# Building a Binder Strand and Helix Against UPF0102 Protein KKC94_04415

One tryptophan stood out on the target face considered here. It sat in a helix whose neighboring residues included a phenylalanine and two arginines, beside a strand that mixed greasy residues with lysines and a histidine. Such a face offered a binder two kinds of chemistry: flat, oily surface to cover and positive charge to answer.

The target was UPF0102 protein KKC94_04415, from a candidate-phylum bacterium. The binder was a minibinder of 94 residues.

Target sequence: MEKHEFGLWAEEQACRFLEARGMRVLERRVRFREGEIDVICEGPDGRLLFVEVKGRRSAEFGDVVESLTTQKVRRTRRAIWRWREASGDRRPGRMAFLGLELMPNKHLKFHFHDF

Starting binder sequence: RATKIGDDLSLNQFAQLSAFIAKFEPKDVTIIDAKLIRFERLSDKKALATVRATDQFGRITIFDVDVTLISGDTLRLALYRDGELLGTVDVPAE

Co-folded model of the target and the binder:
């Protein structure tokens, strides 16, 4: 599976994971000059969740959660502000991280953290 | 073009199988861990596979998969749970 194809697959799996937890996916791959949001969804309580999705295919990449950086968080917050401005959506929301590990021994694991 | 089934699923084939399994999750259930625990080639055209899936509650479900090479470019995966056919998905043979 090529890198681009894997990224699309990982995003699709992330959306399925979120939907199984009662989320409704509103938008995907939202991009602005200031930053980007991988998935925007609405929880069953009506609150928003802004999700960073990261797929990995090797245990050599280490801890998927540790891939979050201060700069990445800042960029995502800027993109959220831009999205709220463009959409007019003022619902309360939180950021989240969803990691997917697809290992060579045919093992798939999910790691989910909200902030 | 494939003339026979290999000795294992490719990583891409497993990824597509995992996506297909997720479609049959009950309401309120999310698979958080899926592992191919068996692959047994029966012939050039047929194999059996087994996936162990763990949900968010720690419950384990075993899926059996009949694998058939139906053409030089297509592998058909028939997904079973507790002997019941849930559905089929066609994936690239290579």
């Amino acid at each position: 599976m090529e890198k681009h194809e894997f990224g699309l697959w990982a995003e699709e799996q992330a959306c399925r994971f979120l939907e199984a937890r009662g989320m409704r996916v509103l938008e995907r791959r939202v991009r602005f000059r200031e930053g980007e949001i991988d998935v925007i969804c609405e929880g069953p309580d009506g609150r928003l969740l802004f999700v960073e999705v990261k797929g990995r295919r090797s245990a050599e990449f280490g801890d998927v959660v540790e891939s979050l950086t201060t700069q990445k968080v800042r960029r995502t917050r800027r993109a959220i502000w831009r999205w709220r401005e463009a959409s007019g959506d003022r619902r309360p929301g939180r950021m989240a991280f969803l990691g997917l590990e697809l290992m060579p021994n045919k093992h798939l694991k999910f790691h989910f953290h909200d902030f | 073009r494939a003339t026979k089934i290999g000795d294992d699923l490719s990583l891409n084939q497993f990824a597509q199988l995992s996506a297909f399994i997720a479609k049959f999750e009950p309401k309120d259930v999310t698979i958080i861990d899926a592992k191919l625990i068996r692959f047994e080639r029966l012939s050039d055209k047929k194999a059996l596979a087994t996936v162990r899936a763990t949900d968010q509650f720690g419950r384990i479900t075993i899926f059996d998969v009949d694998v058939t090479l139906i053409s030089g470019d297509t592998l058909r995966l028939a997904l079973y749970r507790d002997g019941e056919l849930l559905g089929t998905v066609d994936v690239p043979a290579e």

The tryptophan was the target's W9, with Q13, R16, F17, A20 and R21 along the same helical region. The strand residues were L102, M103 and K106 to F110, and M1, G22, P104 and N105 lay in loops.

Every structure was generated by a model and every binding effect was predicted from those modelled interfaces, so nothing here was measured, and whether any design really binds was unknown. Each mutant was compared with the template, the best design so far. The first template was the starting binder, whose modelled docking was too uncertain to assign contacts to any residue.

## D33N

D33 sat in the binder's first strand, and its target contacts could not be assigned. The substitution replaced aspartate with asparagine, similar in size but uncharged. The mutant was a poorer predicted binder, so the template stayed. N33 had no dependable contacts either. Losing a negative charge near a lysine-rich face may have been the cost.

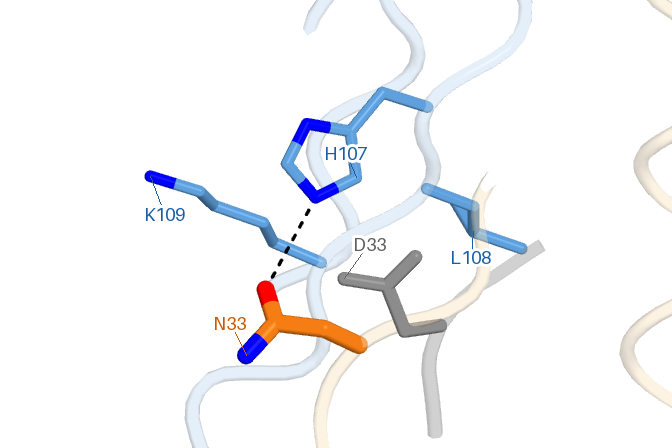
Close-up of D33N, with the old side chain in gray, the new one in orange and the target's H107, L108 and K109 in blue. In every panel, a dashed line is a polar contact in that particular model; only those that persist from model to model count as bonds in the text.

## L11I with D33E

L11 lay in the binder's first helix and D33 in its first strand, both without assignable contacts. One substitution reshaped a greasy side chain; the other kept the acid but lengthened it. Computed binding went down, and neither change was kept. The new docking was also unclear. The altered shapes may have fitted less well, but the pair could not show which one mattered.

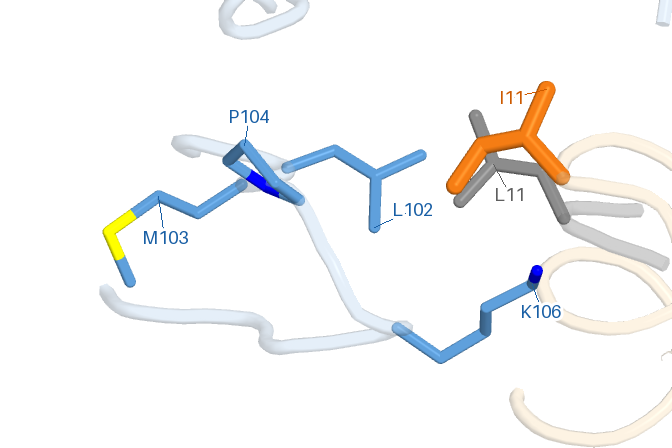
Close-up of L11I, with the target's L102, M103, P104 and K106.

## A15G

A15 was a small residue in the binder's first helix, again with no contacts that could be trusted. Glycine removed its only side-chain carbon. This substitution was expected to hurt binding, and A15 was retained. No reliable contacts appeared for G15. Glycine offers less greasy surface and makes a helix more flexible, either of which could have contributed.

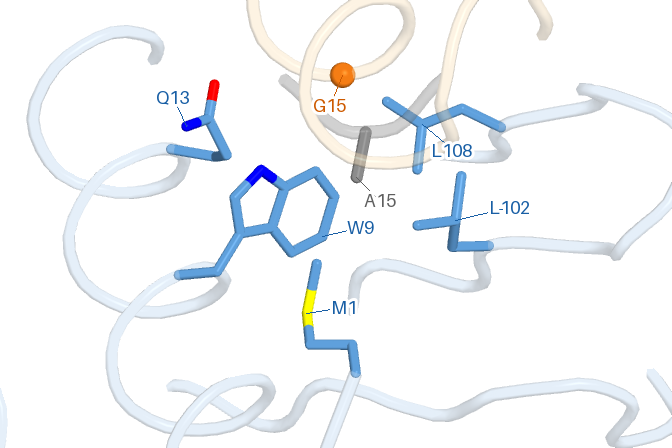
Close-up of A15G, with the target's M1, W9, Q13, L102 and L108.

## K35T

K35 was in the binder's first strand, its partners on the target unknown. Threonine was shorter and carried no charge. The mutant ranked as a poorer predicted binder, leaving the template unchanged. Its interface remained unresolved, so the contacts gave no explanation; the loss of length or charge was a possible reason.

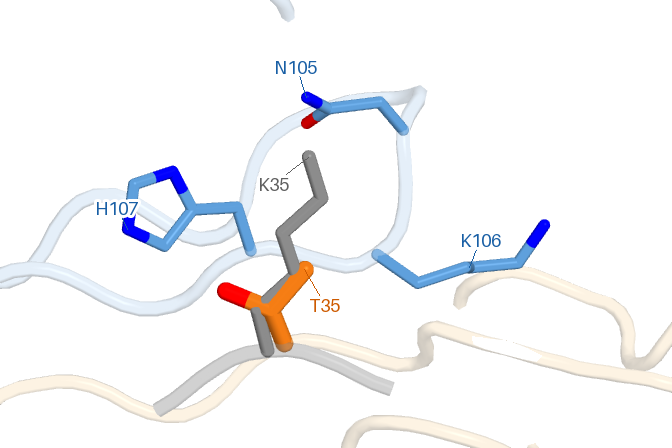
Close-up of K35T, with the target's N105, K106 and H107.

## K35L

The same strand position, still without known contacts in the template, next received leucine. This kept much of lysine's bulk but replaced its charged end with a greasy one. Computed binding fell, and K35 stayed. L35 had no dependable partner. Together with the threonine result, this hinted that the charged end of lysine was useful, though not how.

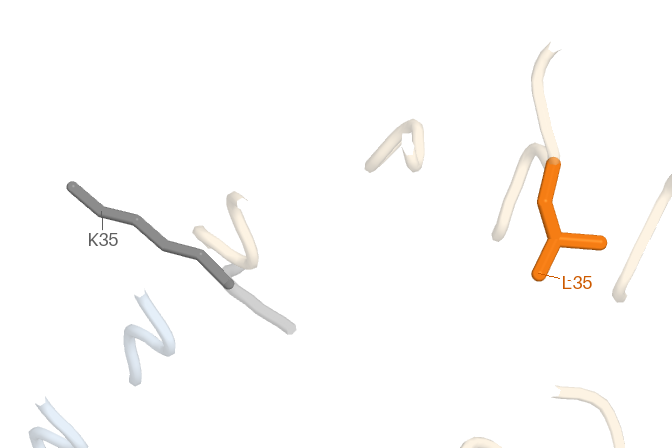
Close-up of K35L, the old binder laid onto the new pose, with no target residue close enough to be drawn.

## D33P with K35N

Two positions on the binder's first strand changed together, neither with assignable contacts beforehand. D33 became a rigid, uncharged proline, and K35 became a shorter, neutral asparagine. The double mutant was expected to bind less well than the template, which was kept. Its docking was no clearer. Both substitutions removed charge, and proline also fits poorly into strands, but their effects could not be separated.

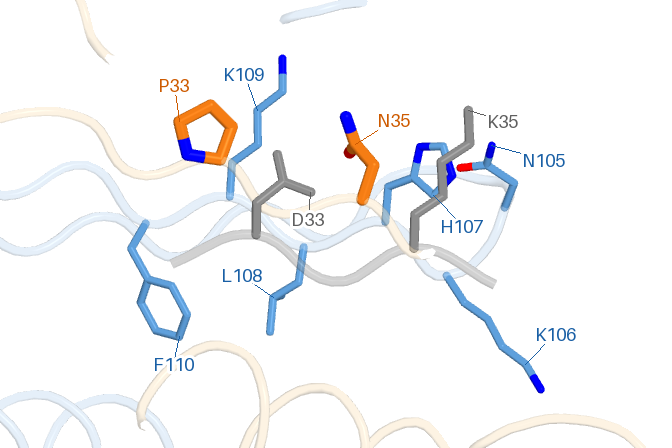
Close-up of D33P and K35N, with the target's N105, K106, H107, L108, K109 and F110.

## F14K

F14 was a large aromatic residue in the binder's first helix, with no established contacts in the template. Lysine exchanged its greasy ring for a flexible, positively charged chain. The predictions made this a poorer binder, and F14 remained. K14 showed no trustworthy contact. A positive charge was a doubtful match for a face already rich in lysine and arginine.

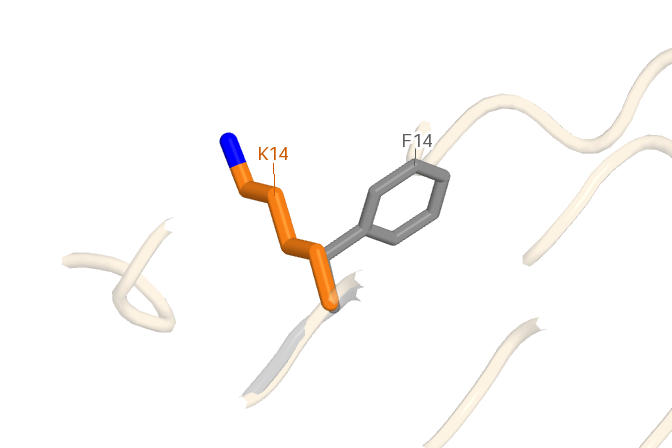
Close-up of F14K, the old binder laid onto the new pose, with no target residue close enough to be drawn.

## F14W

F14, its contacts still undefined, was then replaced by tryptophan. This kept an aromatic side chain but made it larger. Predicted binding was worse than the template's, so the substitution was dropped. W14 had no settled place against the target. Its extra bulk may have been hard to accommodate, which would mean that aromatic character alone was not enough.

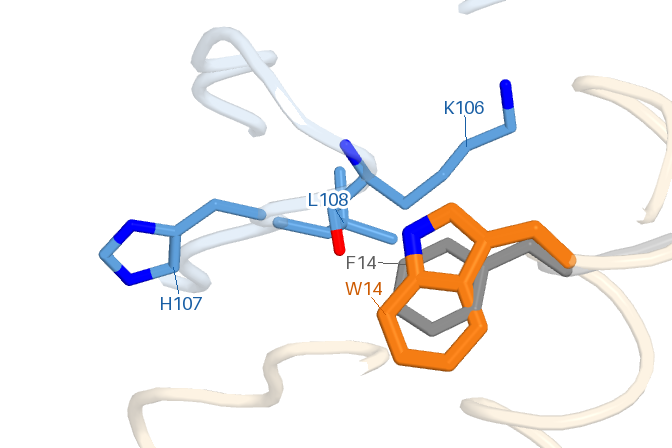
Close-up of F14W, the old binder laid onto the new pose, with the target's K106, H107 and L108.

## K23Q with K35A

K23 was in the binder's first helix and K35 in its first strand; the template model defined contacts for neither. Glutamine kept a long polar chain at 23 without the charge, while alanine cut the side chain at 35 to a stub. The pair was expected to hurt, and both lysines stayed. No clear interface emerged. Two positive charges had gone, but the blame could not be divided.

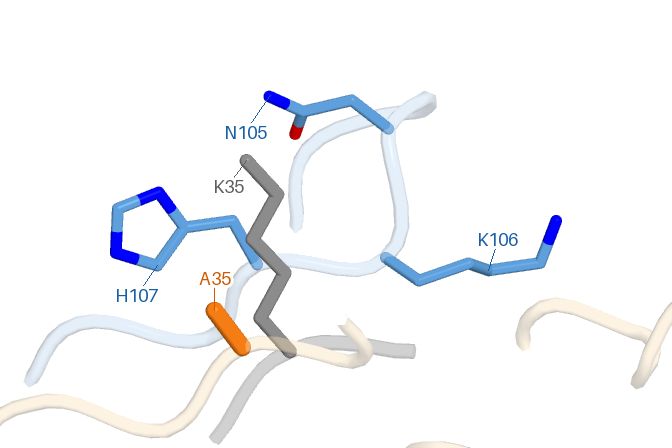
Close-up of K35A, with the target's N105, K106 and H107.

## D33L

D33 in the first strand, its contacts still unassigned, was replaced by leucine, trading an acid for a greasy side chain. The result was a poorer predicted binder, and the aspartate was kept. L33 gained no dependable contacts. As with asparagine, the negative charge was lost, consistent with a useful role for the acid.

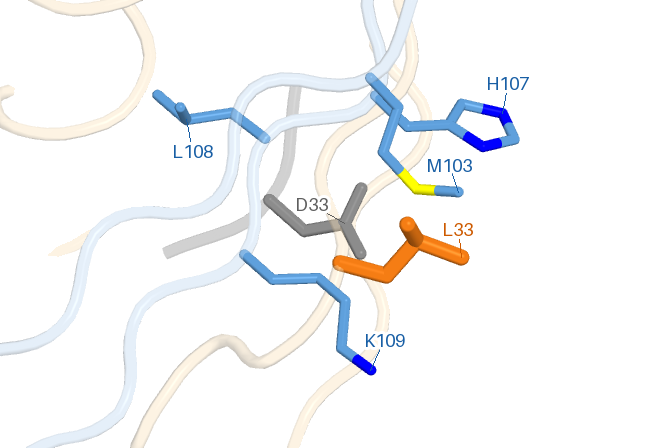
Close-up of D33L, with the target's M103, H107, L108 and K109.

## F14H

Histidine next took the place of F14, whose partners in the template remained unknown. It retained a ring, but a smaller and more polar one. Computed binding went down once more, and the template did not change. H14 had no reliable docking. Reduced greasy surface was a plausible reason.

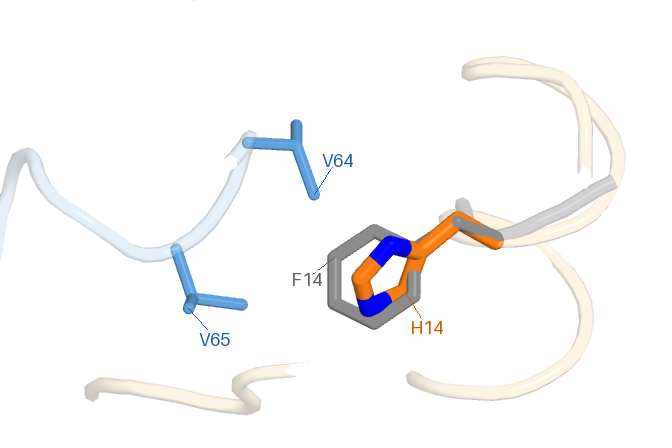
Close-up of F14H, the old binder laid onto the new pose, with the target's V64 and V65.

## F14M with A19S

F14 and A19 both belonged to the binder's first helix, and neither had contacts that could be named. Methionine was greasy but flexible and not aromatic; serine added a small polar group. This mutant was a poorer predicted binder, so neither substitution was carried forward. Its interface was also uncertain. Loss of the ring may have mattered, but A19S could have contributed.

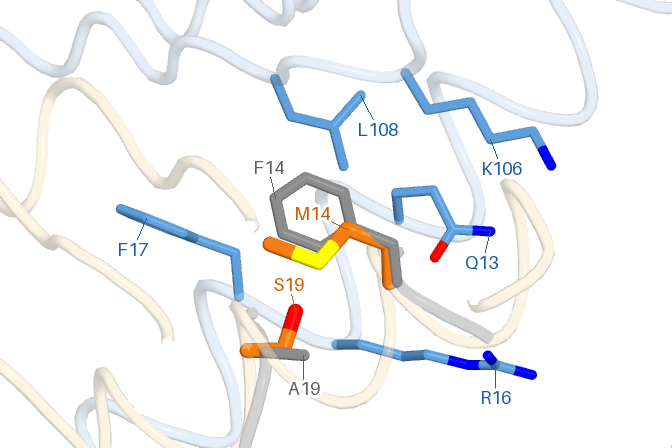
Close-up of F14M and A19S, the old binder laid onto the new pose, with the target's Q13, R16, F17, K106 and L108.

## A34I

A34 lay between D33 and K35 in the binder's first strand, with no assignable contacts. Isoleucine made this small side chain much larger and greasier. The mutant was a far better predicted binder and became the new template. A dependable docked model now appeared, in which I34 shared a backbone-to-backbone hydrogen bond with the target's L108. That bond did not come from the new side chain, so the added greasy bulk may have helped indirectly.

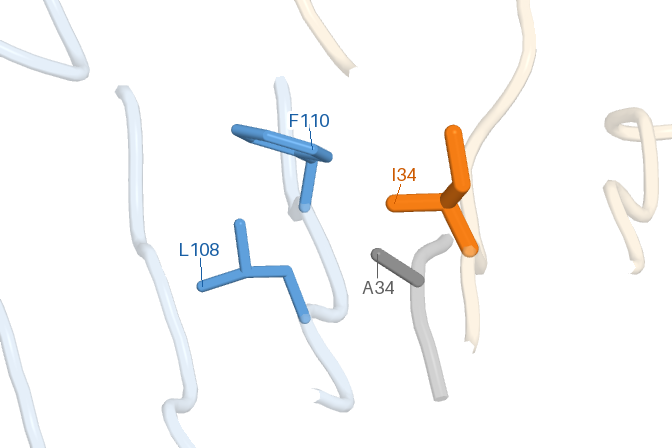
Close-up of A34I, with the target's L108 and F110.

## R52Y

R52 was in the binder's second strand and made no steady contact with the target in the new template. Tyrosine replaced its long, charged chain with a large aromatic one. Computed binding dropped sharply, and R52 was kept. The dependable docking was lost as well. Since R52 had no lasting partner, the contacts did not explain the size of the drop.

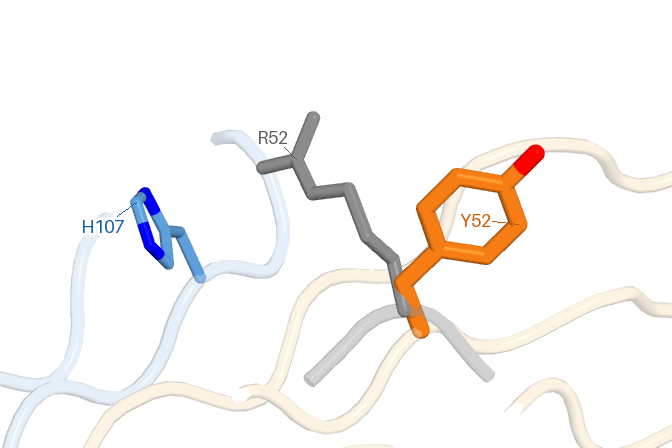
Close-up of R52Y, with the target's H107.

## F14D with I32V

In the template, the helix residue F14 lay against the target's K106, H107 and L108, while the strand residue I32 shared a backbone-to-backbone hydrogen bond with F110. Aspartate put a short, charged group at 14, and valine trimmed the greasy side chain at 32. The double mutant was a far poorer predicted binder, and the template stood. Neither new residue had a trustworthy contact. Losing greasy surface at both positions may have hurt, but the two effects could not be isolated.

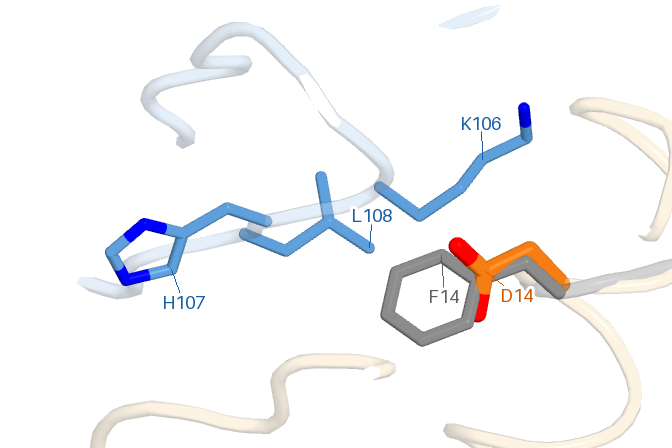
Close-up of F14D, the variant laid onto the earlier design's pose, with the target's K106, H107 and L108.

## S18A with A22L

Both positions were in the binder's first helix. S18 only grazed the target's L108, and A22 made slight contact with A20 and R21. One substitution removed a polar group; the other enlarged a greasy side chain. Predicted binding improved, and both substitutions entered the template.

A18 still only brushed L108, but L22 now lay against the target's F110. The binder also shifted. L11 exchanged W9 for K106, N12 gave up a hydrogen bond to W9 and settled against M1, and F14 moved from L108 to L102. Greasy contact between L22 and F110 was a likely benefit, although the shift and the paired changes prevented firm credit.

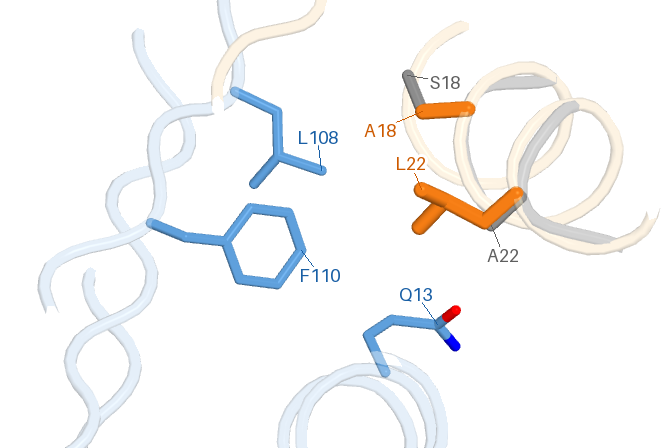
Close-up of A22L and S18A, the old binder laid onto the new pose, with the target's Q13, L108 and F110.

## L11E

In the updated template, helix residue L11 rested against the target's L102 and K106. Glutamate replaced its greasy side chain with a negatively charged one. This substitution was expected to hurt binding badly, and L11 was kept. E11 made only slight contact with the same two residues. D33 gained contact with K109, but K23 lost R16 and I34 lost its side-chain contact with L108. A charged group was probably a poor match for L102, and the nearby positive charge of K106 did not make up for it.

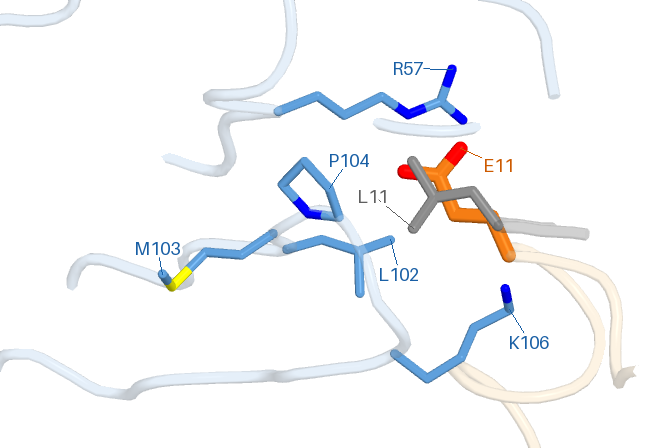
Close-up of L11E, with the target's R57, L102, M103, P104 and K106.

## T30A

T30 sat in the loop before the binder's first strand, against the target's F17 and R21. Alanine made the side chain smaller and removed its polar group. The mutant was a better predicted binder and became the template. A30 kept both contacts and added A20. Elsewhere, V29 gained a backbone-to-backbone hydrogen bond with A20, and Q56 gained a hydrogen bond to R21. A small, nonpolar residue may have suited the surface beside F17 better.

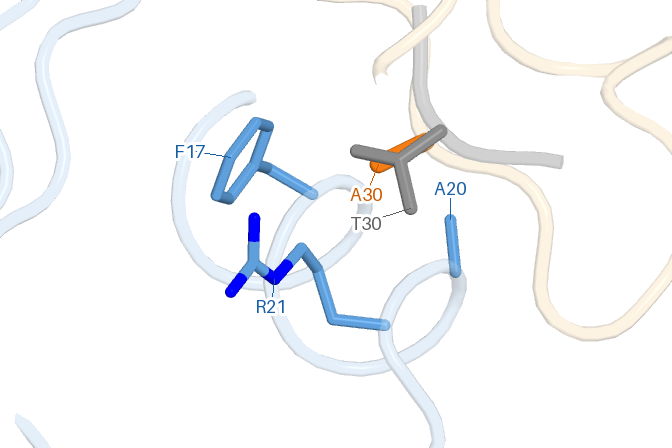
Close-up of T30A, with the target's F17, A20 and R21.

## A19S

A19, in the binder's first helix, lightly touched the target's W9, Q13 and R16. Serine was slightly larger and more polar. Computed binding was essentially unchanged, so the template kept its alanine. S19 lay more fully against W9, but that gain did not translate into a predicted advantage. The added polarity may have offset it.

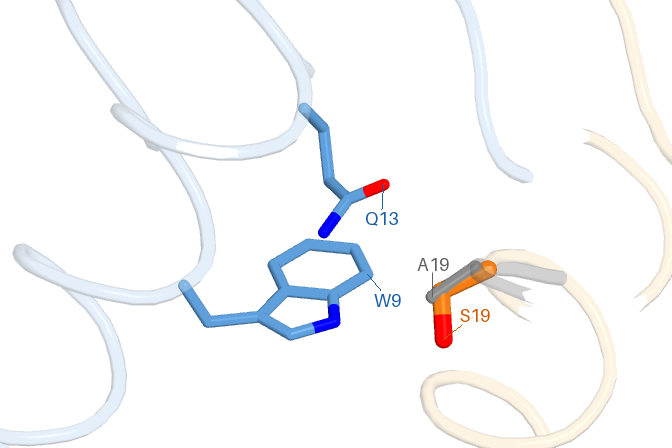
Close-up of A19S, with the target's W9 and Q13.

## The Best Design

The best design overall was the T30A mutant, which carried A34I, S18A, A22L and T30A. It was a far better predicted binder than the starting design, and its modelled interface was dependable.

Final binder sequence: RATKIGDDLSLNQFAQLAAFILKFEPKDVAIIDIKLIRFERLSDKKALATVRATDQFGRITIFDVDVTLISGDTLRLALYRDGELLGTVDVPAE

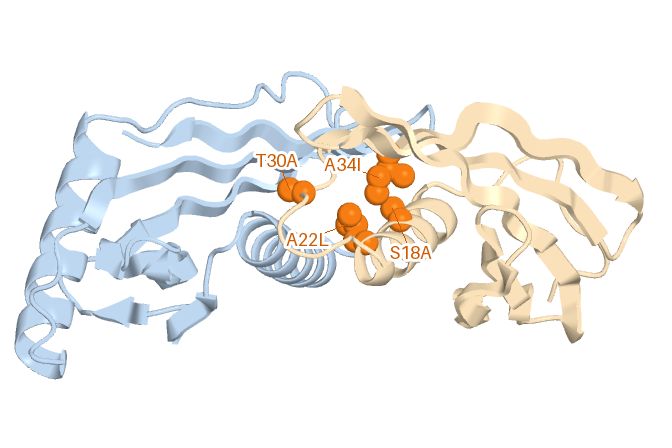
The whole final complex, with the target in pale blue, the binder in pale orange and the side chains that differ from the start as orange spheres.

## What This Target Wanted From a Binder

The predictions favored a strand paired with the target's strand and a greasy helix face beside it. In the final model, the backbones of I32, I34 and L36 hydrogen-bonded with the target's F110, L108 and K106. Position 34 favored isoleucine over alanine.

On the helix, position 11 favored leucine against L102 and K106; glutamate was to be avoided. Position 14 favored phenylalanine, which met L102, K106 and H107. Lysine, tryptophan and histidine each ranked lower there, while methionine and aspartate were tried only in pairs. Leucine at 22 suited F110, though its benefit was never separated from S18A. Alanine at 15 met W9 and was preferred to glycine. At 19, alanine and serine were nearly equal on the late template.

Polar positions mattered too. D33 hydrogen-bonded to H107, and neither asparagine nor leucine matched it. K35 lay against H107, and threonine and leucine ranked lower. D8 formed a salt bridge with K106, an untested but sensible answer to positive charge. In the loop, position 30 favored small, nonpolar alanine beside F17, A20 and R21. R52 was best left alone, for reasons the contacts did not reveal.

Most tests at 14, 33 and 35 began from a template without a dependable docking, so those preferences were less certain than the later ones.